# Mutations in a minibinder for a bacterial MSMEG_0570 family protein

Target, a bacterial MSMEG_0570 family protein: MPEMCFQIRWPDGQEENCYSPSLVIGDFLTPGQQYPVRDFVARCEQALTEASSRVQQKYGYFCSSAMDQLGRIQERAGHFETDPDGSVAVEAFKPGRR

Starting binder: HMSLKELLNDEDDSDEMLKIQIPYMELYIKEYEEKVKGSSEEIKYVLRLIQGQFDVVLRYRDKDVEKAKRILRNIKGMFKLLVRMVENQ

Computed backbone of the complex, before any changes:
């Protein structure tokens, strides 16, 4: 069950390396695609919540890393609340935690 | 000196104990990185989950101490599981 990172670029050009404990993020995001900020956040919420749920179902402990990543995405997305045309680009997936 | 058993079973929730426990948790994570090299991919994955959550503890230890404490408690539970998995392999 390999974990992975997804590399993104926010509407202001800032890049971020985001973590998922599960490959399930690939069911919601595609490298090379751009998503309106609100759509990106909704996709991340579904994916990271599912990833954490899978960890909890199998091992009995929720994945704090997945939920922390979601919270940081939600916080950063708030900076673009007034930019309806802003998009997040998904640049790459990388295996591993970093 | 705090043993792994003492670390995993310590229920002291003080800010001072958090500061003490963090370097011990780091020590035992590094010890288990070596210990699980010959283990199943599932056991290695559980250790990596612990490592990822420990990074969050380090992020919040000076920003939101109560969150860091909650996450460290979750890590201790998961580490107990890791120990049992390694013992039963």
């Amino acid at each position: 069950m390999p974990e992975m990172c997804f590399q993104i670029r926010w509407p202001d050009g800032q890049e971020e390396n985001c973590y998922s404990p599960s490959l399930v993020i690939g069911d919601f995001l595609t490298p090379g695609q751009q998503y309106p900020v609100r759509d990106f956040v909704a996709r991340c919420e579904q994916a990271l919540t599912e990833a954490s749920s899978r960890v909890q179902q199998k091992y009995g402990y929720f994945c704090s890393s997945a939920m922390d990543q979601l919270g940081r995405i939600q916080e950063r997305a708030g900076h673009f609340e007034t930019d309806p045309d802003g998009s997040v680009a998904v640049e790459a997936f990388k295996p591993g935690r970093r | 000196h705090m043993s792994l058993k003492e670390l995993l079973n310590d229920e002291d929730d003080s800010d001072e104990m958090l500061k003490i426990q963090i370097p011990y948790m780091e020590l035992y994570i590094k010890e288990y990185e070596e210990k699980v090299k010959g283990s199943s991919e599932e056991i290695k994955y559980v250790l990596r989950l612990i490592q990822g959550q420990f990074d969050v503890v380090l992020r919040y230890r000076d920003k939101d101490v109560e969150k860091a404490k909650r996450i460290l408690r979750n890590i201790k539970g998961m580490f107990k599981l890791l120990v049992r998995m390694v013992e039963n392999q």

All structures and binding outcomes here are predicted by computation, and none has been measured.

1. What happens when the starting binder takes G38D, in a loop, together with Q53D, in helix 3? Result: The variant ranks better and becomes the parent for what follows. Neither G38 nor D38 keeps steady contact with the target. Binder Q53 packs against and hydrogen-bonds to target S64, whereas D53 hydrogen-bonds to the backbone of target S64 and S65 and the side chains of S65 and Y61. Binder N74 and G77 lose their contacts around target Y61 and F62. A short carboxylate plausibly suits the backbone NH and hydroxyl groups here, though this pair cannot show which mutation is responsible.

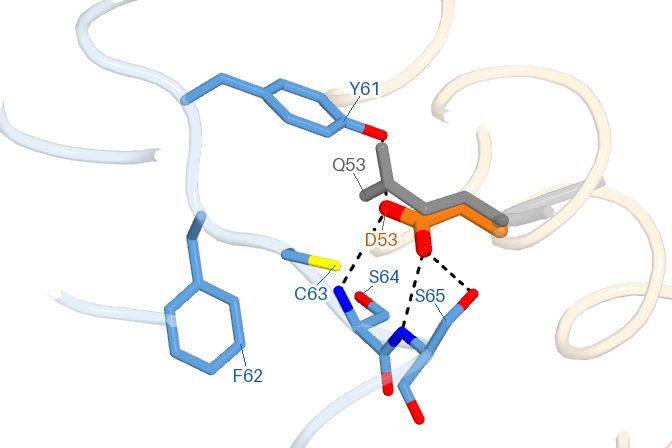
Q53D beside target Y61, F62, C63, S64 and S65, with the old side chain in gray, the new one in orange and target residues in blue. These views use one predicted model apiece and draw its polar contacts as dashes; the description keeps to bonds found in a majority of the models.

2. How does V46F, in binder helix 3, compare with the parent? Result: Predicted binding is improved, and F46 is carried forward. Both side chains pack against target Y59, but a phenyl ring probably covers more of the tyrosine than valine can. Binder N74 and G77 recover their hydrogen bonds to target F62 and Y61, and binder L81 now leans on Y61, while D53 lets go of it.

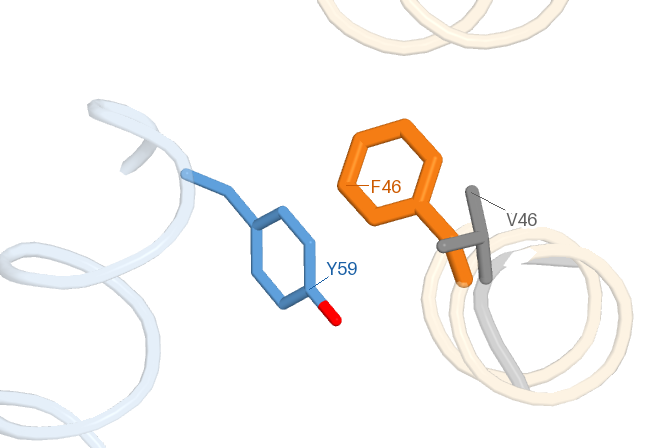
V46F next to target Y59.

3. What is the effect of combining R59Q in helix 3 with M85D in helix 4? Result: The modelled interaction gets much weaker, and neither mutation is kept. Binder R59 forms a salt bridge with target D68 and packs along target R72 despite their like charges. The shorter, neutral Q59 hardly reaches either. Binder M85 only grazes target Y59, and D85 makes no lasting contact. The lost salt bridge is a likely cause, but the new charge on helix 4 may also contribute.

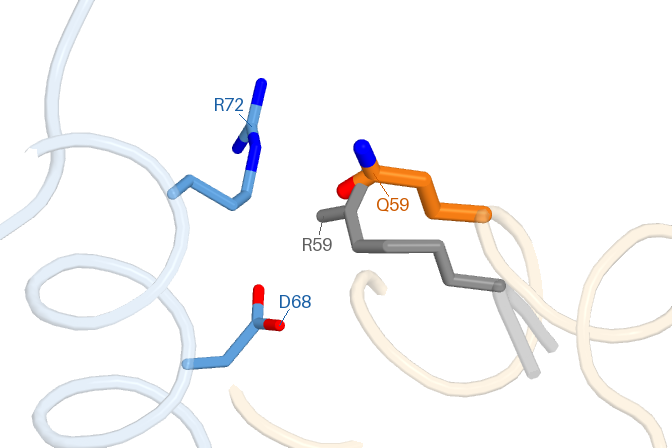
R59Q with target D68 and R72.

4. How does the binder fare with Q21K, in helix 2? Result: Predicted binding is essentially unchanged, so the parent stays. Neither the glutamine nor the lysine has a steady partner on the target, which probably explains why the added charge makes so little difference.

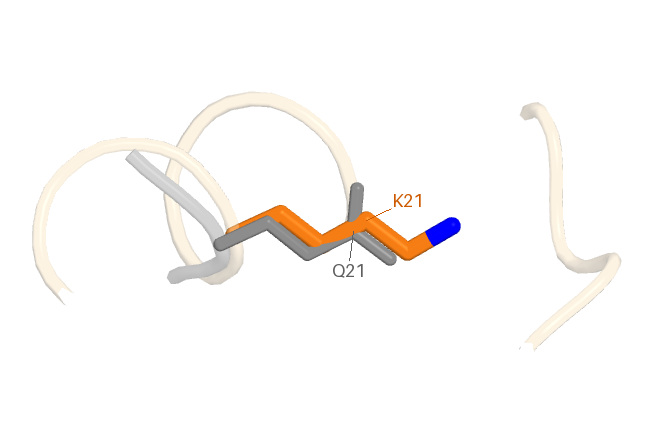
Q21K, with no target residue near enough to be drawn.

5. What does D53Q, which restores the starting residue, do to the parent? Result: This variant comes out behind in the prediction, and D53 is retained. Q53 hydrogen-bonds to the backbone of target F62, S64 and S65 and packs against C63 and S64, but lacks the aspartate's bond to the S65 side chain. Binder L81 also slips off target Y59. With position 53 changed alone, aspartate beats glutamine, suggesting that Q53D contributed to the gain in variant 1.

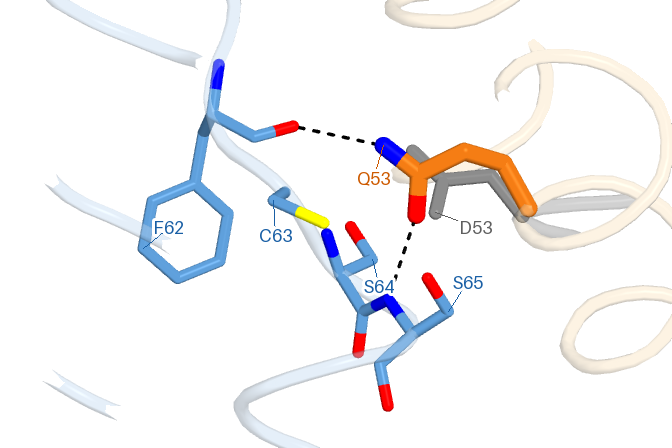
D53Q among target F62, C63, S64 and S65.

6. What about D53L at the same binder position? Result: It ranks far worse and is dropped. The prediction finds no reliable placement of the binder, so the leucine's contacts cannot be described. Leucine is roughly the shape of aspartate, but its side chain cannot accept hydrogen bonds. The polar groups of target S64 and S65 would presumably be covered without gaining a partner.

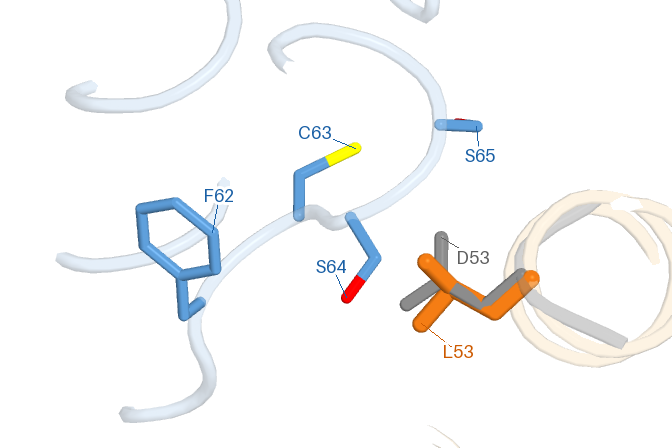
D53L overlaid on the parent's pose, with target F62, C63, S64 and S65.

7. Where does E42L, in helix 3, leave the design? Result: It comes out about level with the parent, which stays in place. Binder E42 forms a salt bridge with target K58 and packs against target Y59. L42 gives up the salt bridge but still rests on Y59, and hydrogen-bonds to it through its own backbone. The charge pair appears dispensable, at least while the tyrosine remains covered.

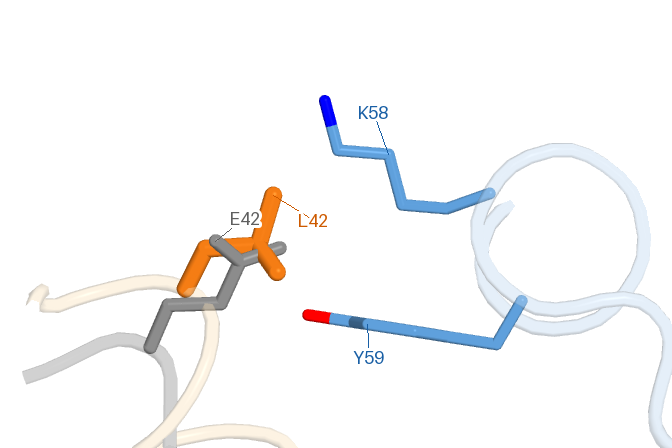
E42L beside target K58 and Y59.

8. How does L49F, further along helix 3, rank? Result: Predicted binding stays about the same, and the mutation is not adopted. Binder L49 packs against target V55 and Y59, while F49 keeps V55 and exchanges Y59 for C63. Binder L81 loses Y59 too, though small contacts appear elsewhere. This nonpolar patch seems to have room for a ring, with the gains roughly balancing the losses.

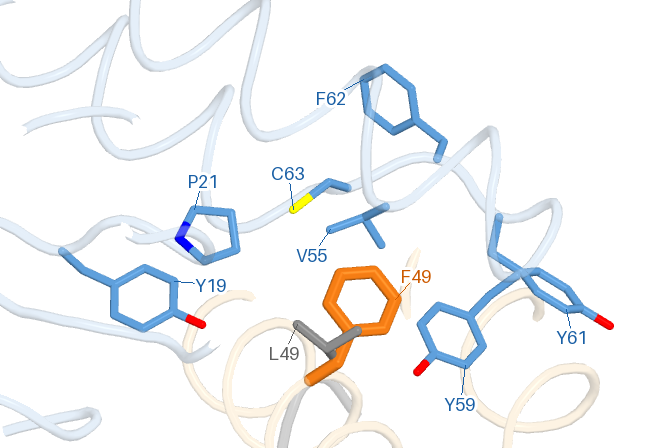
L49F and its target surroundings, including V55, Y59, Y61 and C63.

9. What follows from M78I, in binder helix 4? Result: Predicted binding is greatly reduced, so M78 remains. Both side chains pack against target Y61, and that contact alone does not explain the drop. The losses appear on helix 3, where binder E42 parts from target K58 and Y59, and binder L49 parts from Y59. Isoleucine branches close to the backbone and may shift the helices in a way that flexible methionine does not.

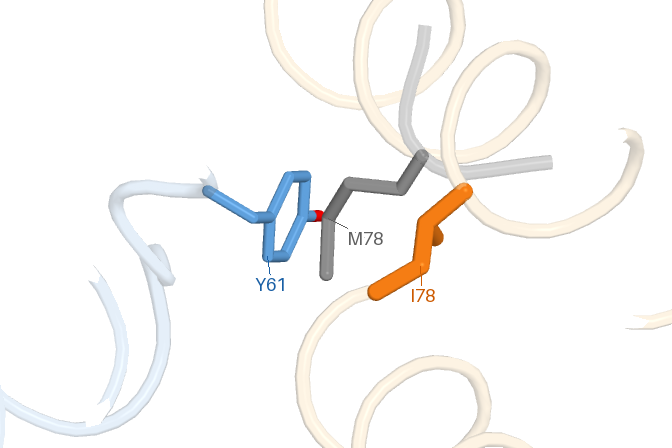
M78I next to target Y61.

10. How do E42A and Q51F, both in helix 3, perform together? Result: The pair ranks worse and is set aside. Binder A42 loses the salt bridge to target K58 and only brushes target Y59. Q51 has marginal contact with target R97, and F51 finds no steady partner. Since E42L also removes the salt bridge without a penalty, reduced packing on Y59 is a more plausible cause, though the phenylalanine could share the blame.

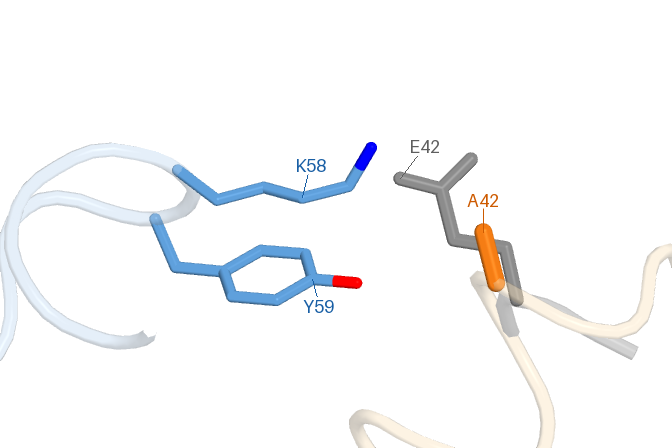
E42A with target K58 and Y59.

11. What does V56S, in helix 3, do to the prediction? Result: The variant falls far behind the parent and is discarded. Binder V56 packs against target S65 and D68. S56 replaces that packing with a hydrogen bond to D68. Although both target residues are polar, a close nonpolar fit against them seems to be worth more than this bond, which has to compete with water.

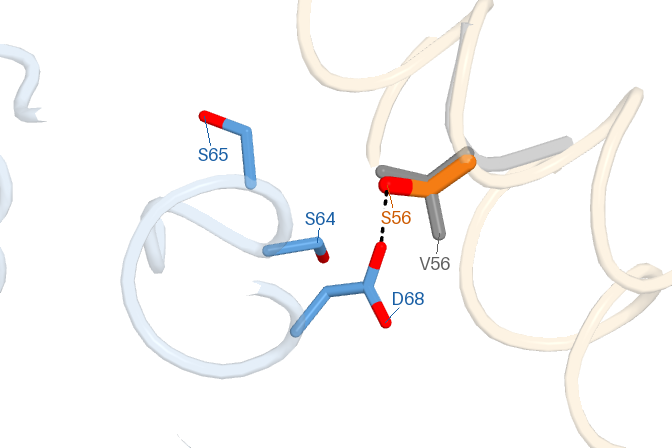
V56S near target S64, S65 and D68.

12. How does the design respond to D53Y in helix 3 plus K67L in helix 4? Result: It ranks far worse, and the parent is unchanged. No dependable binding arrangement emerges. Binder K67 has no steady target contact in the parent, whereas D53 is hydrogen-bonded to target S64 and S65. A bulky ring in place of that carboxylate is the likelier culprit, in line with D53L, but an effect of K67L cannot be excluded.

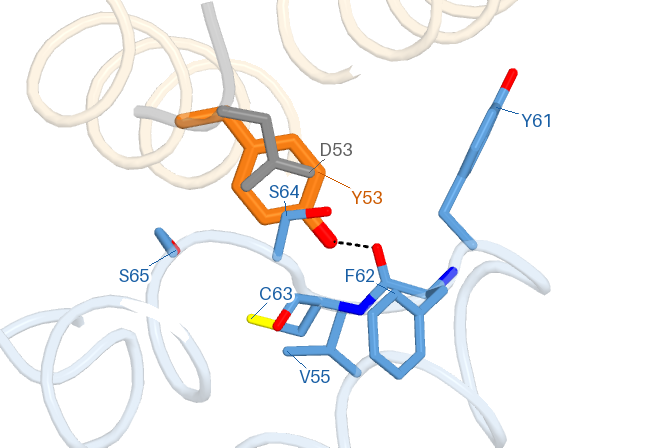
D53Y with target V55 and the stretch from Y61 to S65.

13. What is the outcome of Y45F, which removes a hydroxyl from helix 3? Result: Predicted binding is about unchanged, and the parent keeps Y45. The tyrosine hydrogen-bonds to the backbone of target M1 and P21 and packs against M1, P2, E3 and Y59. F45 keeps only the packing on P2 and E3. The hydroxyl's bonds apparently add little, perhaps because water serves these target loops equally well.

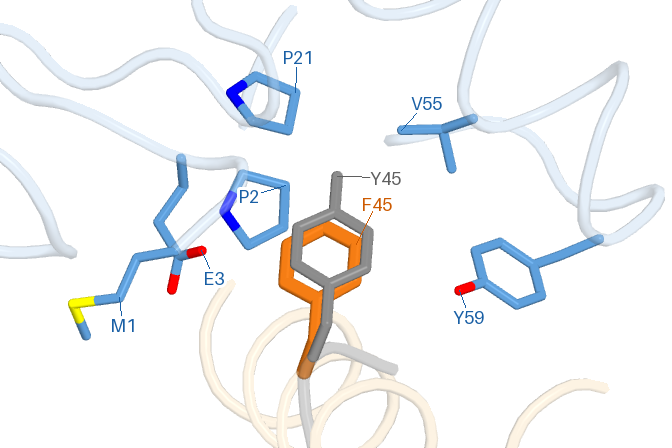
Y45F among target M1, P2, E3, P21, V55 and Y59.

14. What comes of pairing L49Q in helix 3 with L81I in helix 4? Result: The modelled interaction gets far weaker, and both leucines stay. Binder Q49 hydrogen-bonds to target Y19 instead of packing against V55 and Y59. Binder L81 lies against target Y59 and Y61, but I81 makes only glancing contact with Y59. The salt bridge from binder E42 to target K58 also disappears. Both mutations strip nonpolar packing from the same region, which probably explains the drop, though their shares cannot be separated.

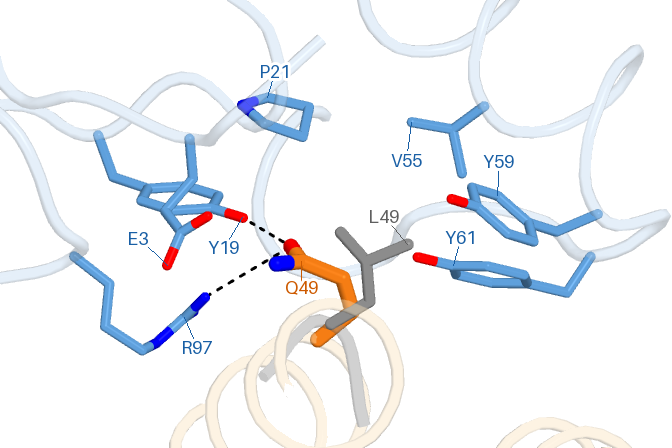
L49Q and nearby target residues, including Y19, V55, Y59 and Y61.

15. Where do D53N in helix 3 and M78Y in helix 4 together place the design? Result: This variant comes out far behind in the prediction and is not carried forward. Binder N53 keeps the bonds to the backbone of target S64 and S65, but loses the charge, the S64 packing and the bond to the S65 side chain. Binder Y78 still packs against target Y61 and adds hydrogen bonds to the Y61 and F62 backbone. Meanwhile binder G77 and L81 lose their target contacts, as if the larger ring displaces helix 4. Either mutation, or both, could be responsible.

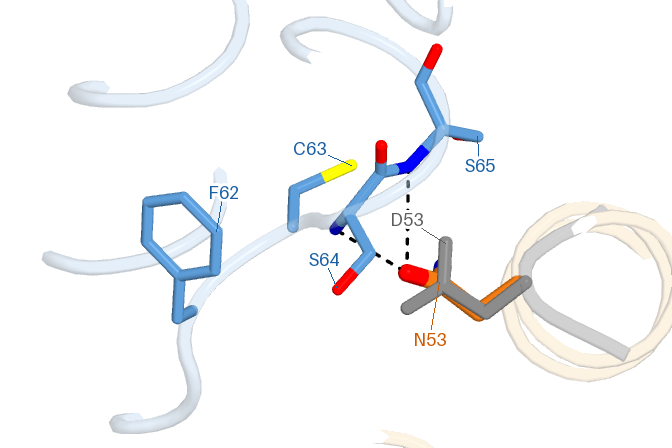
D53N beside target F62, C63, S64 and S65.

16. How does V56Q, in helix 3, compare with the parent? Result: Predicted binding is sharply reduced, so V56 is kept. Binder Q56 still packs against target D68 but no longer against S65. Nearby, binder D55 loses its salt bridge to target R97, and binder R59 stops packing along target R72. Taken with V56S, this suggests that a polar side chain, short or long, is a poor substitute for valine's snug fit.

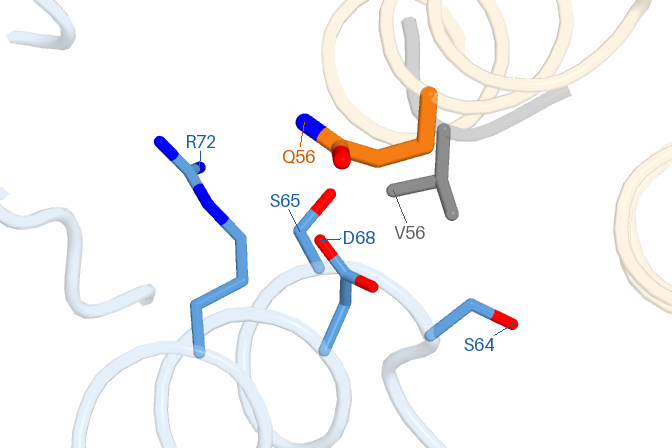
V56Q with target S64, S65, D68 and R72.

17. What happens with G52R, in helix 3? Result: The variant ranks better and becomes the new parent. Binder G52, having no side chain, only skims target S65 and R97. R52 packs against target Y19 and R98 and hydrogen-bonds to the backbone of G96. These contacts seem to outweigh the like charge of R98, along with the loss of binder R48's packing on target E3 and binder D55's salt bridge to R97. Replacing glycine may also steady the helix.

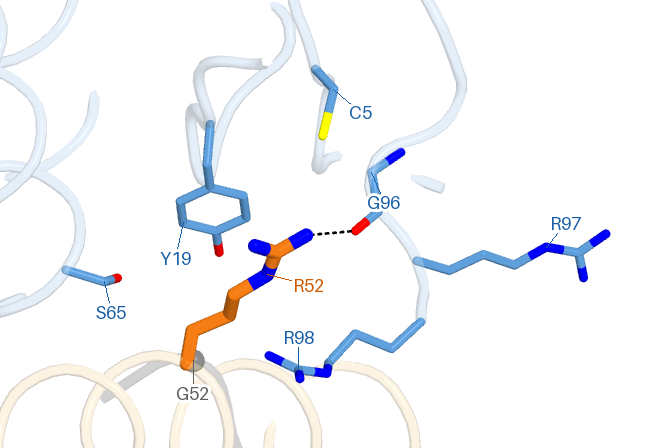
G52R among target C5, Y19, S65, G96, R97 and R98.

18. What does V56M do in the parent that carries R52? Result: The modelled interaction gets weaker, and the mutation is left out. Binder M56 keeps the packing on target S65 and D68 and extends it to S64. However, binder D53 loses its hydrogen bond to the S64 backbone, and binder R59 comes away from target R72. New backbone bonds to target S65 do not appear to compensate. The longer side chain may crowd its neighbors, so size seems to matter here as well as nonpolar character.

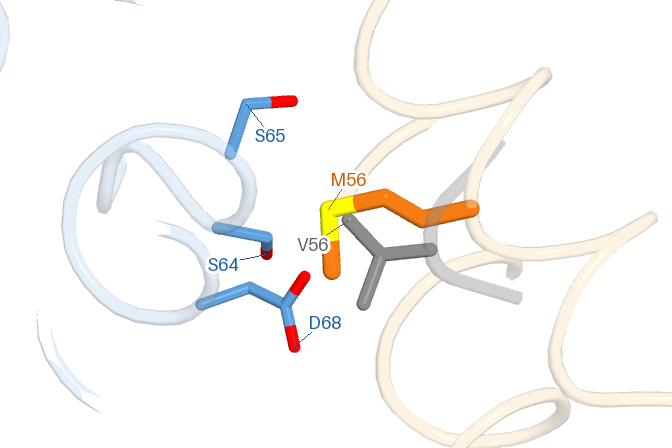
V56M next to target S64, S65 and D68.

19. How does D55E, in helix 3, affect the ranking? Result: Predicted binding is much the same, and the parent stands. Binder D55 forms a salt bridge with target R98, while the longer E55 scarcely contacts it. This particular pairing probably contributes little, although the negative charge is retained and its wider role goes untested.

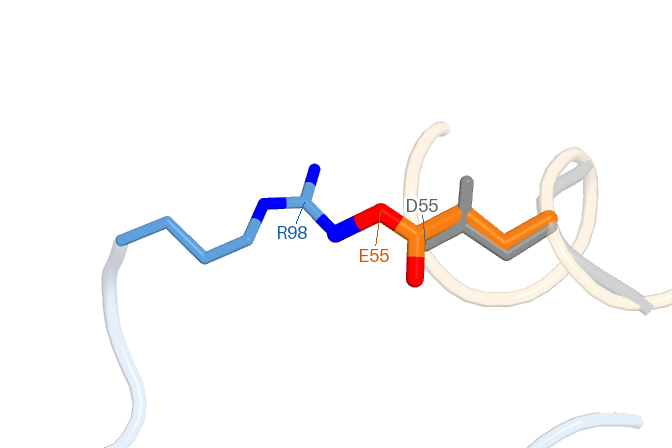
D55E beside target R98.

The best design overall is variant 17, which carries G38D, V46F, G52R and Q53D. It ranks far better than the starting binder, and its interface is predicted with confidence.

Final binder: HMSLKELLNDEDDSDEMLKIQIPYMELYIKEYEEKVKDSSEEIKYFLRLIQRDFDVVLRYRDKDVEKAKRILRNIKGMFKLLVRMVENQ

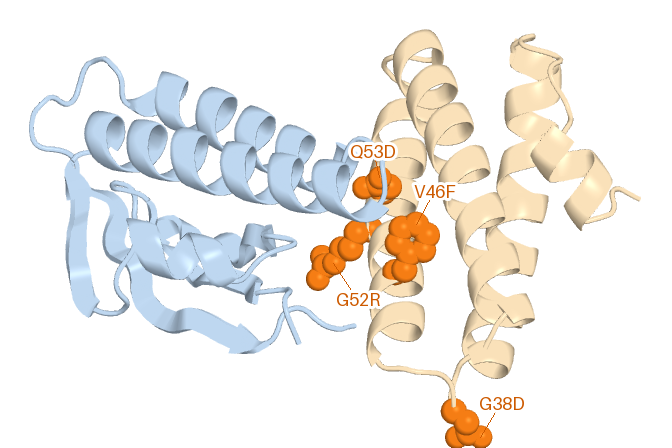
The whole final complex, with the target in pale blue, the binder in pale orange and the side chains that differ from the start as orange spheres.

The predictions favor a binder that meets this target with helices 3 and 4. The most sensitive polar site appears to be binder position 53, where aspartate hydrogen-bonds to target S64 and S65. Every variant replacing that aspartate ranks lower. Beside it, position 56 does best with compact, nonpolar valine against target S65 and D68. Binder R59 is worth keeping for its salt bridge to D68, although it is only tested in a double mutation. At position 52, arginine improves on glycine and reaches target Y19, G96 and R98.

Around target V55, Y59 and Y61, the predictions favor nonpolar cover: phenylalanine at binder position 46, leucine or phenylalanine at 49, methionine at 78 and, less certainly, leucine at 81. There is more freedom at the margins, where position 42 accepts glutamate or leucine, 45 tyrosine or phenylalanine, and 55 either acidic residue. The changes to avoid are nonpolar or bulky residues at 53, polar or long ones at 56, isoleucine at 78, and trading close packing for a new hydrogen bond.